The target was a DUF3892 domain-containing protein from Micrococcales.

Target sequence: MGTKMSIEITHVRYGSTRKTEDEIVRYKWHSNETSESGENDKSSLVAWVEDDGKAYVGSGSGRSQVGVVKPSNAQAYLRTYADGQWNNNLLSLPTF

Starting nanobody, numbered sequentially along the chain: DVQLVESGGGLVQPGGSLRLSCAASGRTSIIDTMGWFRQAPGKEREFIGAITRSGDLIYYALSEYGRFTISRDNSKNTLYLQMNSLRPEDTAVYYCAASTERPKLFRPKFDYWGQGTLVTVSS

Structure prediction before any mutation:
């Protein structure tokens, strides 16, 4: 089995004036293993993380992992977590 | 049964701009992702960028410079590369490529290739 690929999310774009995780509609990222960078809309990145894609905010031991939040009556969205607890590290990223 | 034909190459002065086009024909309905590569003399072919049919994913190898922009017009089955602030190091044959794969995140393998268009940046 080869090396698992992972990404760092570096920028977010909000779809409204509210700066909450569920309002992020687009993400910039770079690979942690290669020089590849990209942009994804929310739904494609959610699908990738649900399929065991590894995404993070920050680097090294202080980074937070990205998970999927699934509200019962709304679109799934991304949020960071650490130590089994959700946190808000996506909201600290610059916009683009 | 998919053909890709690049155009827009030529001689340009340093600091100039060029817009490359790639027209897809044949069984274009099977194409999802299209991209640009280049190969300078004596060098390995290198990835420039790619975009999915819907535009939901865009890939860059050179994004830190901000000089190149990839875009696509699905109504014309045409891929574009806008190149600004050109330098002699950008001299290469530029290739259009296409894949039938809908990627989840990282760029797909490309199965269809054009013949290339030469860009020369020189005074």
């Amino acid at each position: 089995m080869g090396t698992k690929m992972s990404i760092e999310i570096t920028h977010v774009r909000y779809g409204s004036t509210r700066k909450t995780e569920d309002e992020i509609v687009r993400y910039k990222w770079h690979s942690n293993e290669t020089s590849e960078s990209g942009e994804n809309d929310k739904s494609s990145l959610v699908a990738w993380v649900e399929d065991d894609g590894k995404a993070y905010v920050g680097s090294g031991s202080g980074r937070s992992q990205v998970g999927v939040v699934k509200p019962s009556n709304a679109q799934a969205y991304l949020r960071t977590y650490a130590d089994g607890q959700w946190n808000n590290n996506l909201l600290s990223l610059p916009t683009f | 049964d998919v053909q890709l034909v690049e155009s827009g190459g030529g001689l340009v002065q340093p600091g100039g701009s060029l817009r490359l086009s790639c027209a897809a024909s044949g069984r274009t309905s099977i194409i999802d992702t299209m991209g640009w590569f280049r190969q300078a003399p004596g060098k390995e072919r290198e990835f420039i960028g790619a975009i999915t049919r819907s535009g939901d994913l865009i890939y860059y190898a050179l994004s830190e410079y901000g000089r190149f922009t990839i875009s696509r017009d699905n109504s014309k089955n045409t891929l574009y590369l806008q190149m600004n602030s050109l330098r002699p190091e950008d001299t290469a044959v530029y290739y259009c490529a296409a894949s039938t794969e809908r990627p989840k995140l990282f760029r797909p393998k490309f199965d269809y290739w054009g013949q290339g268009t030469l860009v020369t940046v020189s005074s």

All structures and effects on binding described here were computed, not measured.

## Mutant 1: L105->F

With L105->F in the binder's CDR3, predicted engagement of the target waned. Neither this mutant nor the starting design could be placed reliably on the target, so no contact explained the loss. The starting design remained the running best.

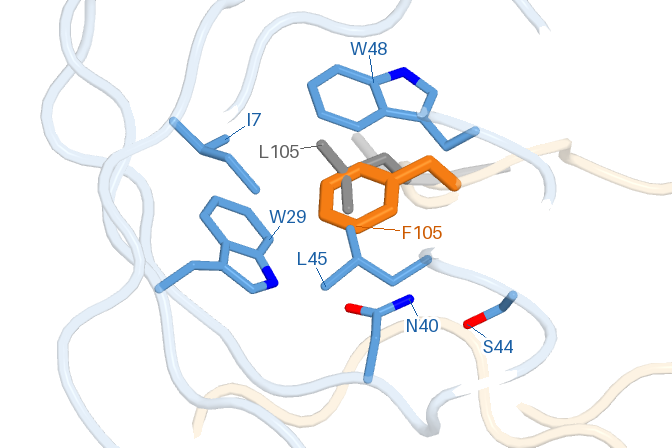
L105->F is shown with the old side chain in gray, the new one in orange, and target I7, W29, L45 and W48 in blue. Only one of the repeated predictions is pictured each time, with dashes for its possible hydrogen bonds; the description keeps to bonds found in a majority of the models.

## Mutant 2: Y59->H/K104->D

Y59->H/K104->D was predicted to destabilize the complex. It made a CDR2 ring smaller and reversed a CDR3 charge, but without a dependable pose neither substitution could be singled out.

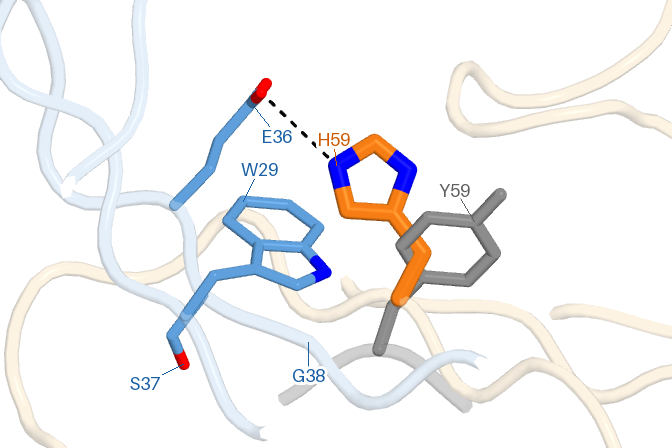
Y59->H is shown with target W29, E36, S37 and G38.

## Mutant 3: K104->T

K104->T was modelled as a probable impairment. Threonine removed a long, positively charged side chain from CDR3, but the binding geometry stayed uncertain and offered no explanation.

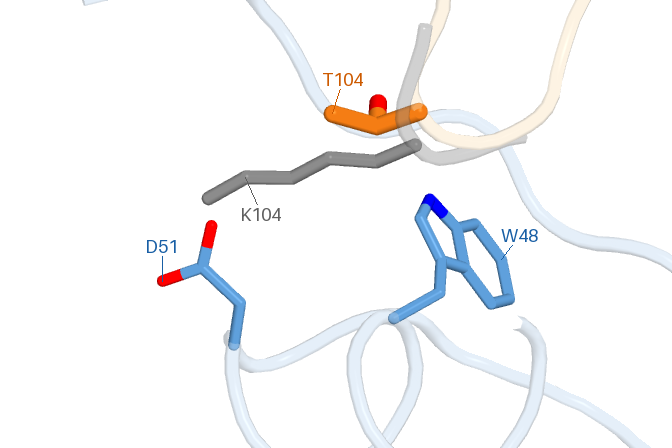
K104->T appears with target W48 and D51.

## Mutant 4: I30->S/I58->H

I30->S/I58->H seemed to help predicted binding and became the running best. A defined pose emerged, in which H58 of CDR2 lay against target E39 and the two backbones shared a hydrogen bond. S30 of CDR1 made no consistent contact. The interface thus pointed to position 58, although an indirect contribution from position 30 could not be excluded.

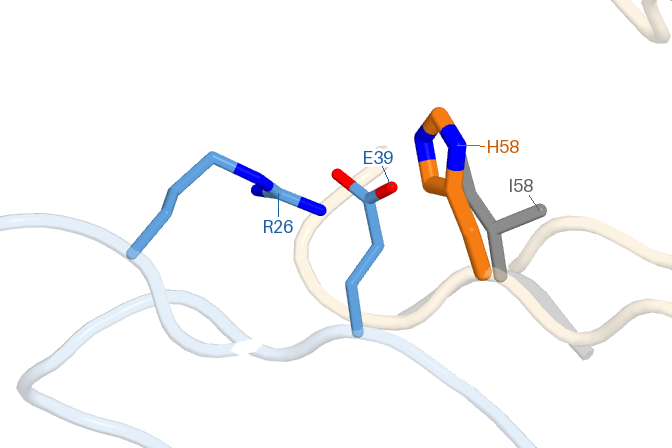
I58->H is shown with target R26 and E39.

## Mutant 5: F106->M

With F106->M, modelled engagement waned sharply. In the running best, this CDR3 phenylalanine rested against target M5, I7, W29 and E36, whereas the mutant had no reliable pose. Methionine is also hydrophobic, so this largely nonpolar patch probably required the broad, rigid face of a ring.

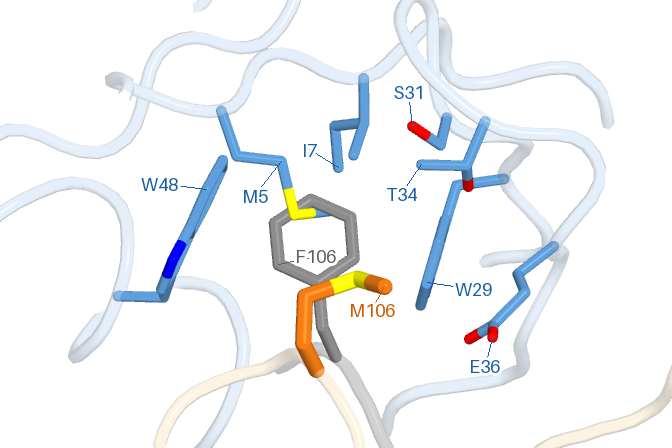
F106->M appears with target residues including M5, I7, W29 and E36.

## Mutant 6: H58->T/L105->F

H58->T/L105->F destabilized the predicted complex. Binder H58 had paired with target E39, and binder L105 had touched target I7, W29 and W48. With both replaced, the pose became uncertain, and the loss could not be divided between the substitutions.

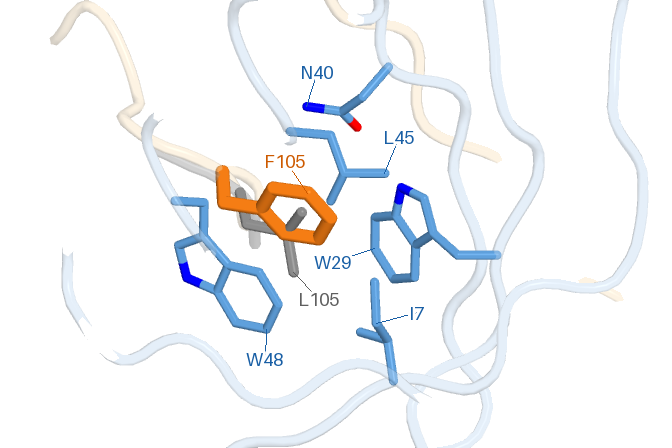
L105->F is shown with target I7, W29, N40, L45 and W48.

## Mutant 7: L105->H

L105->H was computed to be a probable impairment, and a large one. Leucine's contacts with target I7, W29 and W48 gave way to an unsettled pose. Histidine's polar ring nitrogens were presumably costly to bury among these nonpolar side chains.

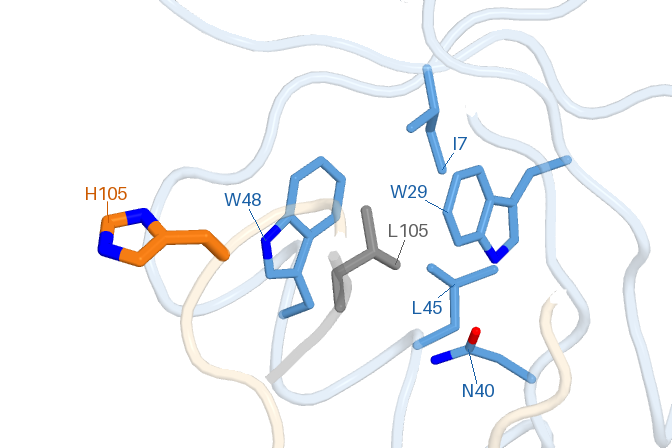
L105->H is overlaid on the earlier design's pose, with target I7, W29, L45 and W48.

## Mutant 8: D56->S/L105->D

D56->S/L105->D seemed to hurt predicted binding badly. D56 of CDR2 had formed a backbone hydrogen bond with target D41 and touched target S44, but the mutant could not be positioned reliably. Placing a carboxylate at 105, against target I7, W29 and W48, was the likelier cause, though the pair did not isolate it.

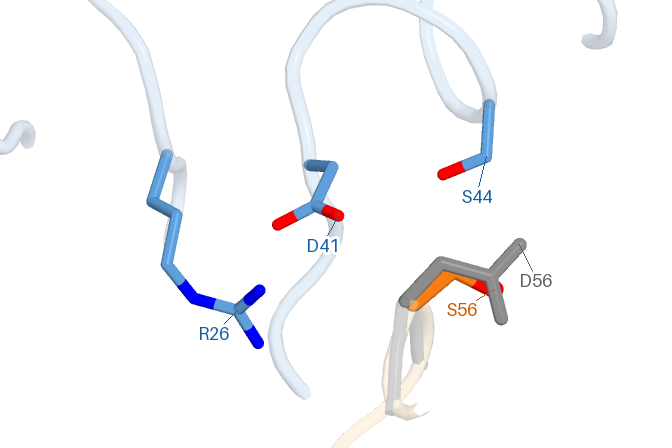
D56->S is overlaid on the earlier design's pose, with target R26, D41 and S44.

## Mutant 9: L57->A

With L57->A, predicted engagement intensified greatly, and the substitution joined S30 and H58 in the running best. The CDR2 leucine had pressed against target N40, whereas alanine only grazed target R26, E39 and N40. Such faint contacts did not explain the gain. Removing bulk may have let the neighboring binder backbone settle against the target strand carrying E39 to D41.

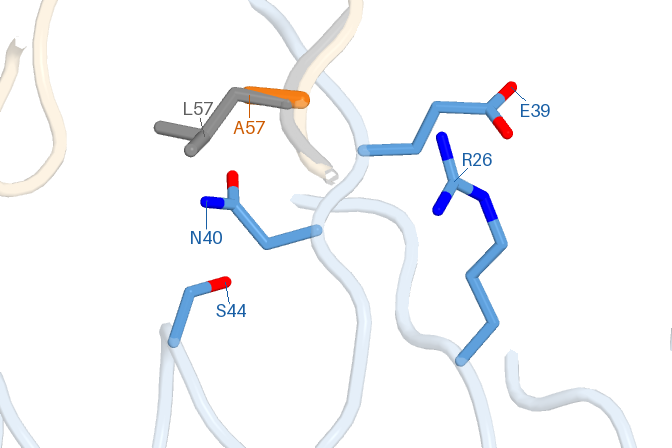
L57->A appears with target R26, E39, N40 and S44.

## Mutant 10: G55->Q

G55->Q left the modelled stability of the complex about unchanged and was not retained. Both residues made a backbone hydrogen bond from CDR2 to target R26, and the added side chain apparently found no partner.

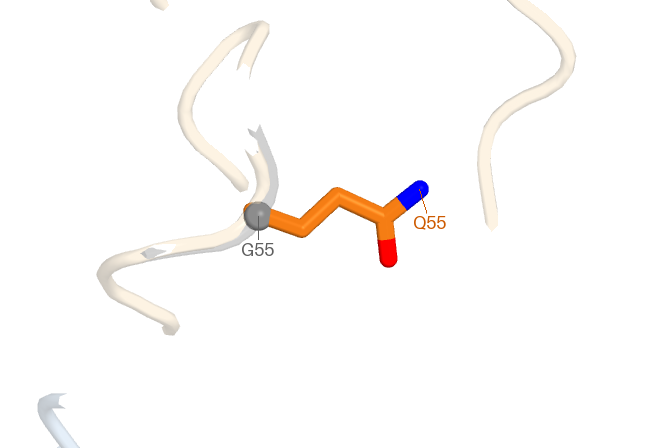
G55->Q is shown with no target residue near enough to be drawn.

## Mutant 11: L105->F

L105->F was modelled as a probable improvement and entered the running best. Phenylalanine kept leucine's contacts with target I7, W29 and W48, reached target N40 and L45, and added a backbone hydrogen bond to N40. The larger ring appeared to fill the space between the target's strands and helix more completely.

Elsewhere, binder F47 met target E36, while binder D56 gained a backbone hydrogen bond to target R26 and exchanged a like-charge approach to target D41 for packing. Binder H58 lost its packing against target E39, and binder K104 its salt bridge to target D51. The same substitution had hurt the starting design, so its benefit probably depended on the pose established by the intervening changes.

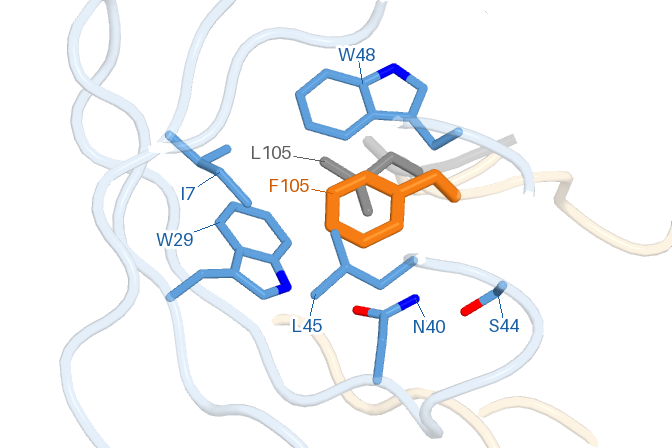
L105->F is shown with target I7, W29, N40, L45 and W48.

## Mutant 12: A57->W/F105->M

A57->W/F105->M was predicted to destabilize the complex severely. It put bulk where alanine had skimmed target R26, E39 and N40 and took the ring from the hydrophobic patch, leaving no dependable pose. Crowding, lost packing or both could have been responsible.

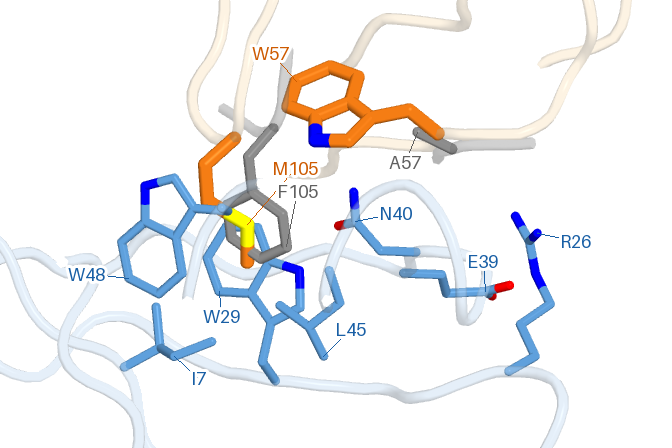
A57->W/F105->M appears with target residues including R26, W29, N40 and W48.

## Mutant 13: G55->N/F105->T

G55->N/F105->T was computed to be a probable, severe impairment. The pose that had held binder G55 at target R26 and binder F105 in the hydrophobic patch was lost. Because position 55 had tolerated glutamine, suspicion fell mainly on the small, polar threonine.

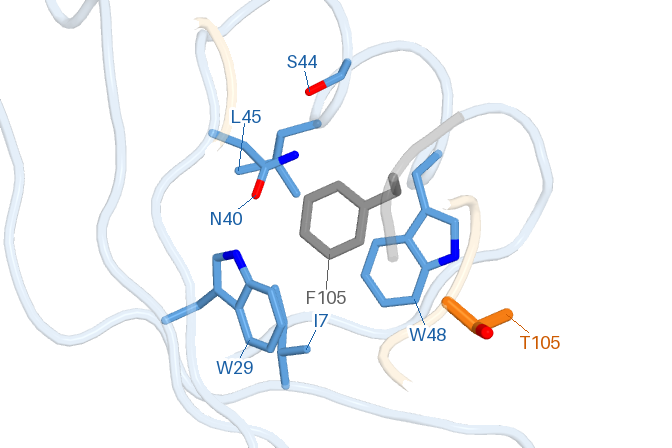
F105->T is overlaid on the earlier design's pose, with target I7, W29, L45 and W48.

## Mutant 14: D56->S

D56->S seemed not to matter for predicted binding, and aspartate was kept. Serine gave up packing against target D41 but preserved the backbone hydrogen bonds to target R26 and D41. This tolerance also supported L105->D as the main liability in mutant 8, although the backgrounds differed.

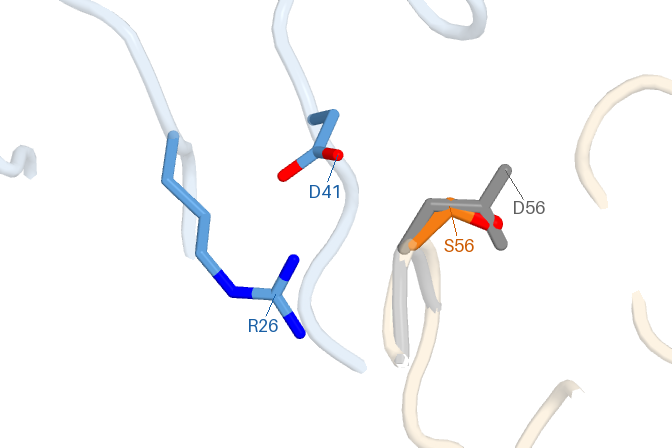
D56->S is shown with target R26 and D41.

## Mutant 15: Y59->M

With Y59->M, computed engagement waned steeply. The binder's tyrosine had lain against target W29, and methionine yielded no settled pose. As at position 106, a flexible chain apparently could not replace an aromatic ring beside this tryptophan.

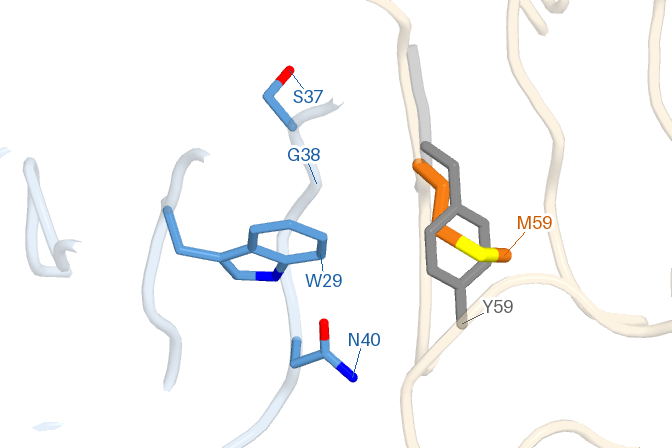
Y59->M appears with target W29, S37, G38 and N40.

## Mutant 16: Y59->S/K104->Q

Y59->S/K104->Q greatly destabilized the modelled complex and left its geometry uncertain. Binder K104 had only brushed target S44, so removing the ring beside target W29 was the more plausible cause, though a contribution from glutamine remained possible.

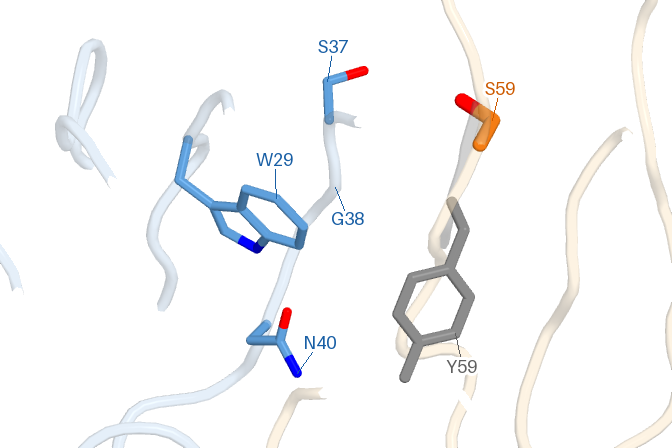
Y59->S is shown with target W29, S37, G38 and N40.

## Mutant 17: H58->Y/R107->K

H58->Y/R107->K was modelled as a probable major impairment. Binder Y58 kept the backbone hydrogen bond with target E39, and K107 of CDR3 kept the salt bridge to target E36 but lacked arginine's packing against it. The flat guanidinium group may have mattered, but this modest difference did not explain so large a loss or identify the substitution responsible.

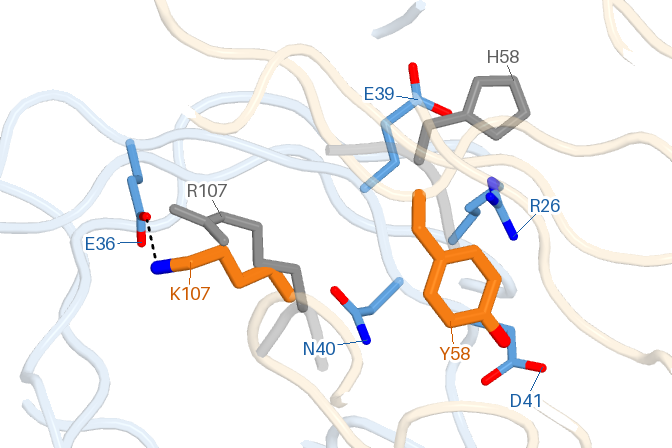
H58->Y/R107->K appears with target R26, E36, E39, N40 and D41.

## Mutant 18: F105->R

F105->R seemed to hurt predicted binding severely. Phenylalanine had nestled among target I7, W29, N40, L45 and W48, whereas arginine gave no trustworthy pose. This mostly nonpolar site probably could not compensate for stripping water from a charged group.

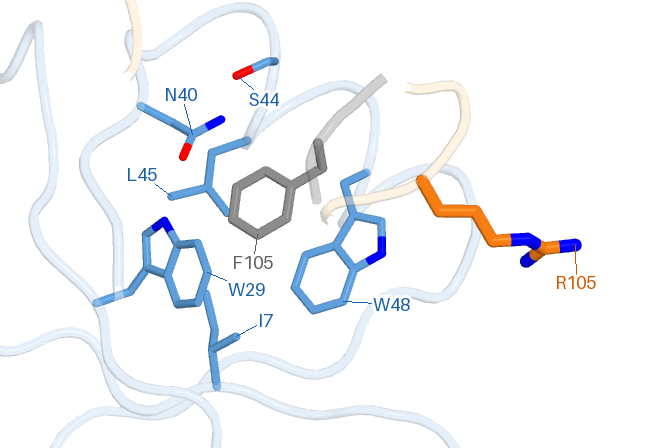
F105->R is overlaid on the earlier design's pose, with target I7, W29, L45 and W48.

## What the target favored

The best design overall carried I30->S/L57->A/I58->H/L105->F and was predicted to bind far better than the starting nanobody, through a confidently modelled interface.

Final sequence: DVQLVESGGGLVQPGGSLRLSCAASGRTSSIDTMGWFRQAPGKEREFIGAITRSGDAHYYALSEYGRFTISRDNSKNTLYLQMNSLRPEDTAVYYCAASTERPKFFRPKFDYWGQGTLVTVSS

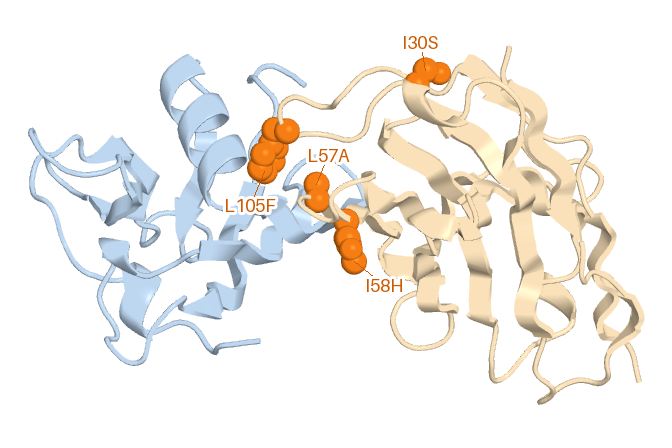
The whole final complex is shown with the target in pale blue, the binder in pale orange, and side chains that differ from the start as orange spheres.

The predictions favored aromatic binder residues against the hydrophobic surface formed by target M5, I7, W29, L45 and W48: phenylalanine at 105 and 106, and tyrosine at 59. F105 surpassed leucine only in the background carrying S30, A57 and H58.

They also favored backbone pairing along the target's S35 to D41 segment, with binder D56, H58, Y60 and L62 bonded to target D41, E39, S37 and S35, respectively. A small side chain suited binder position 57, while 55 and 56 each tolerated the single substitution tested. Binder F47 and R107 packed against target E36, the arginine adding a salt bridge. H58 and R107 were best retained, although neither was tested alone.

The models disfavored methionine in place of the rings at binder positions 59 and 106, polar or charged residues at 105, and probably bulk at 57.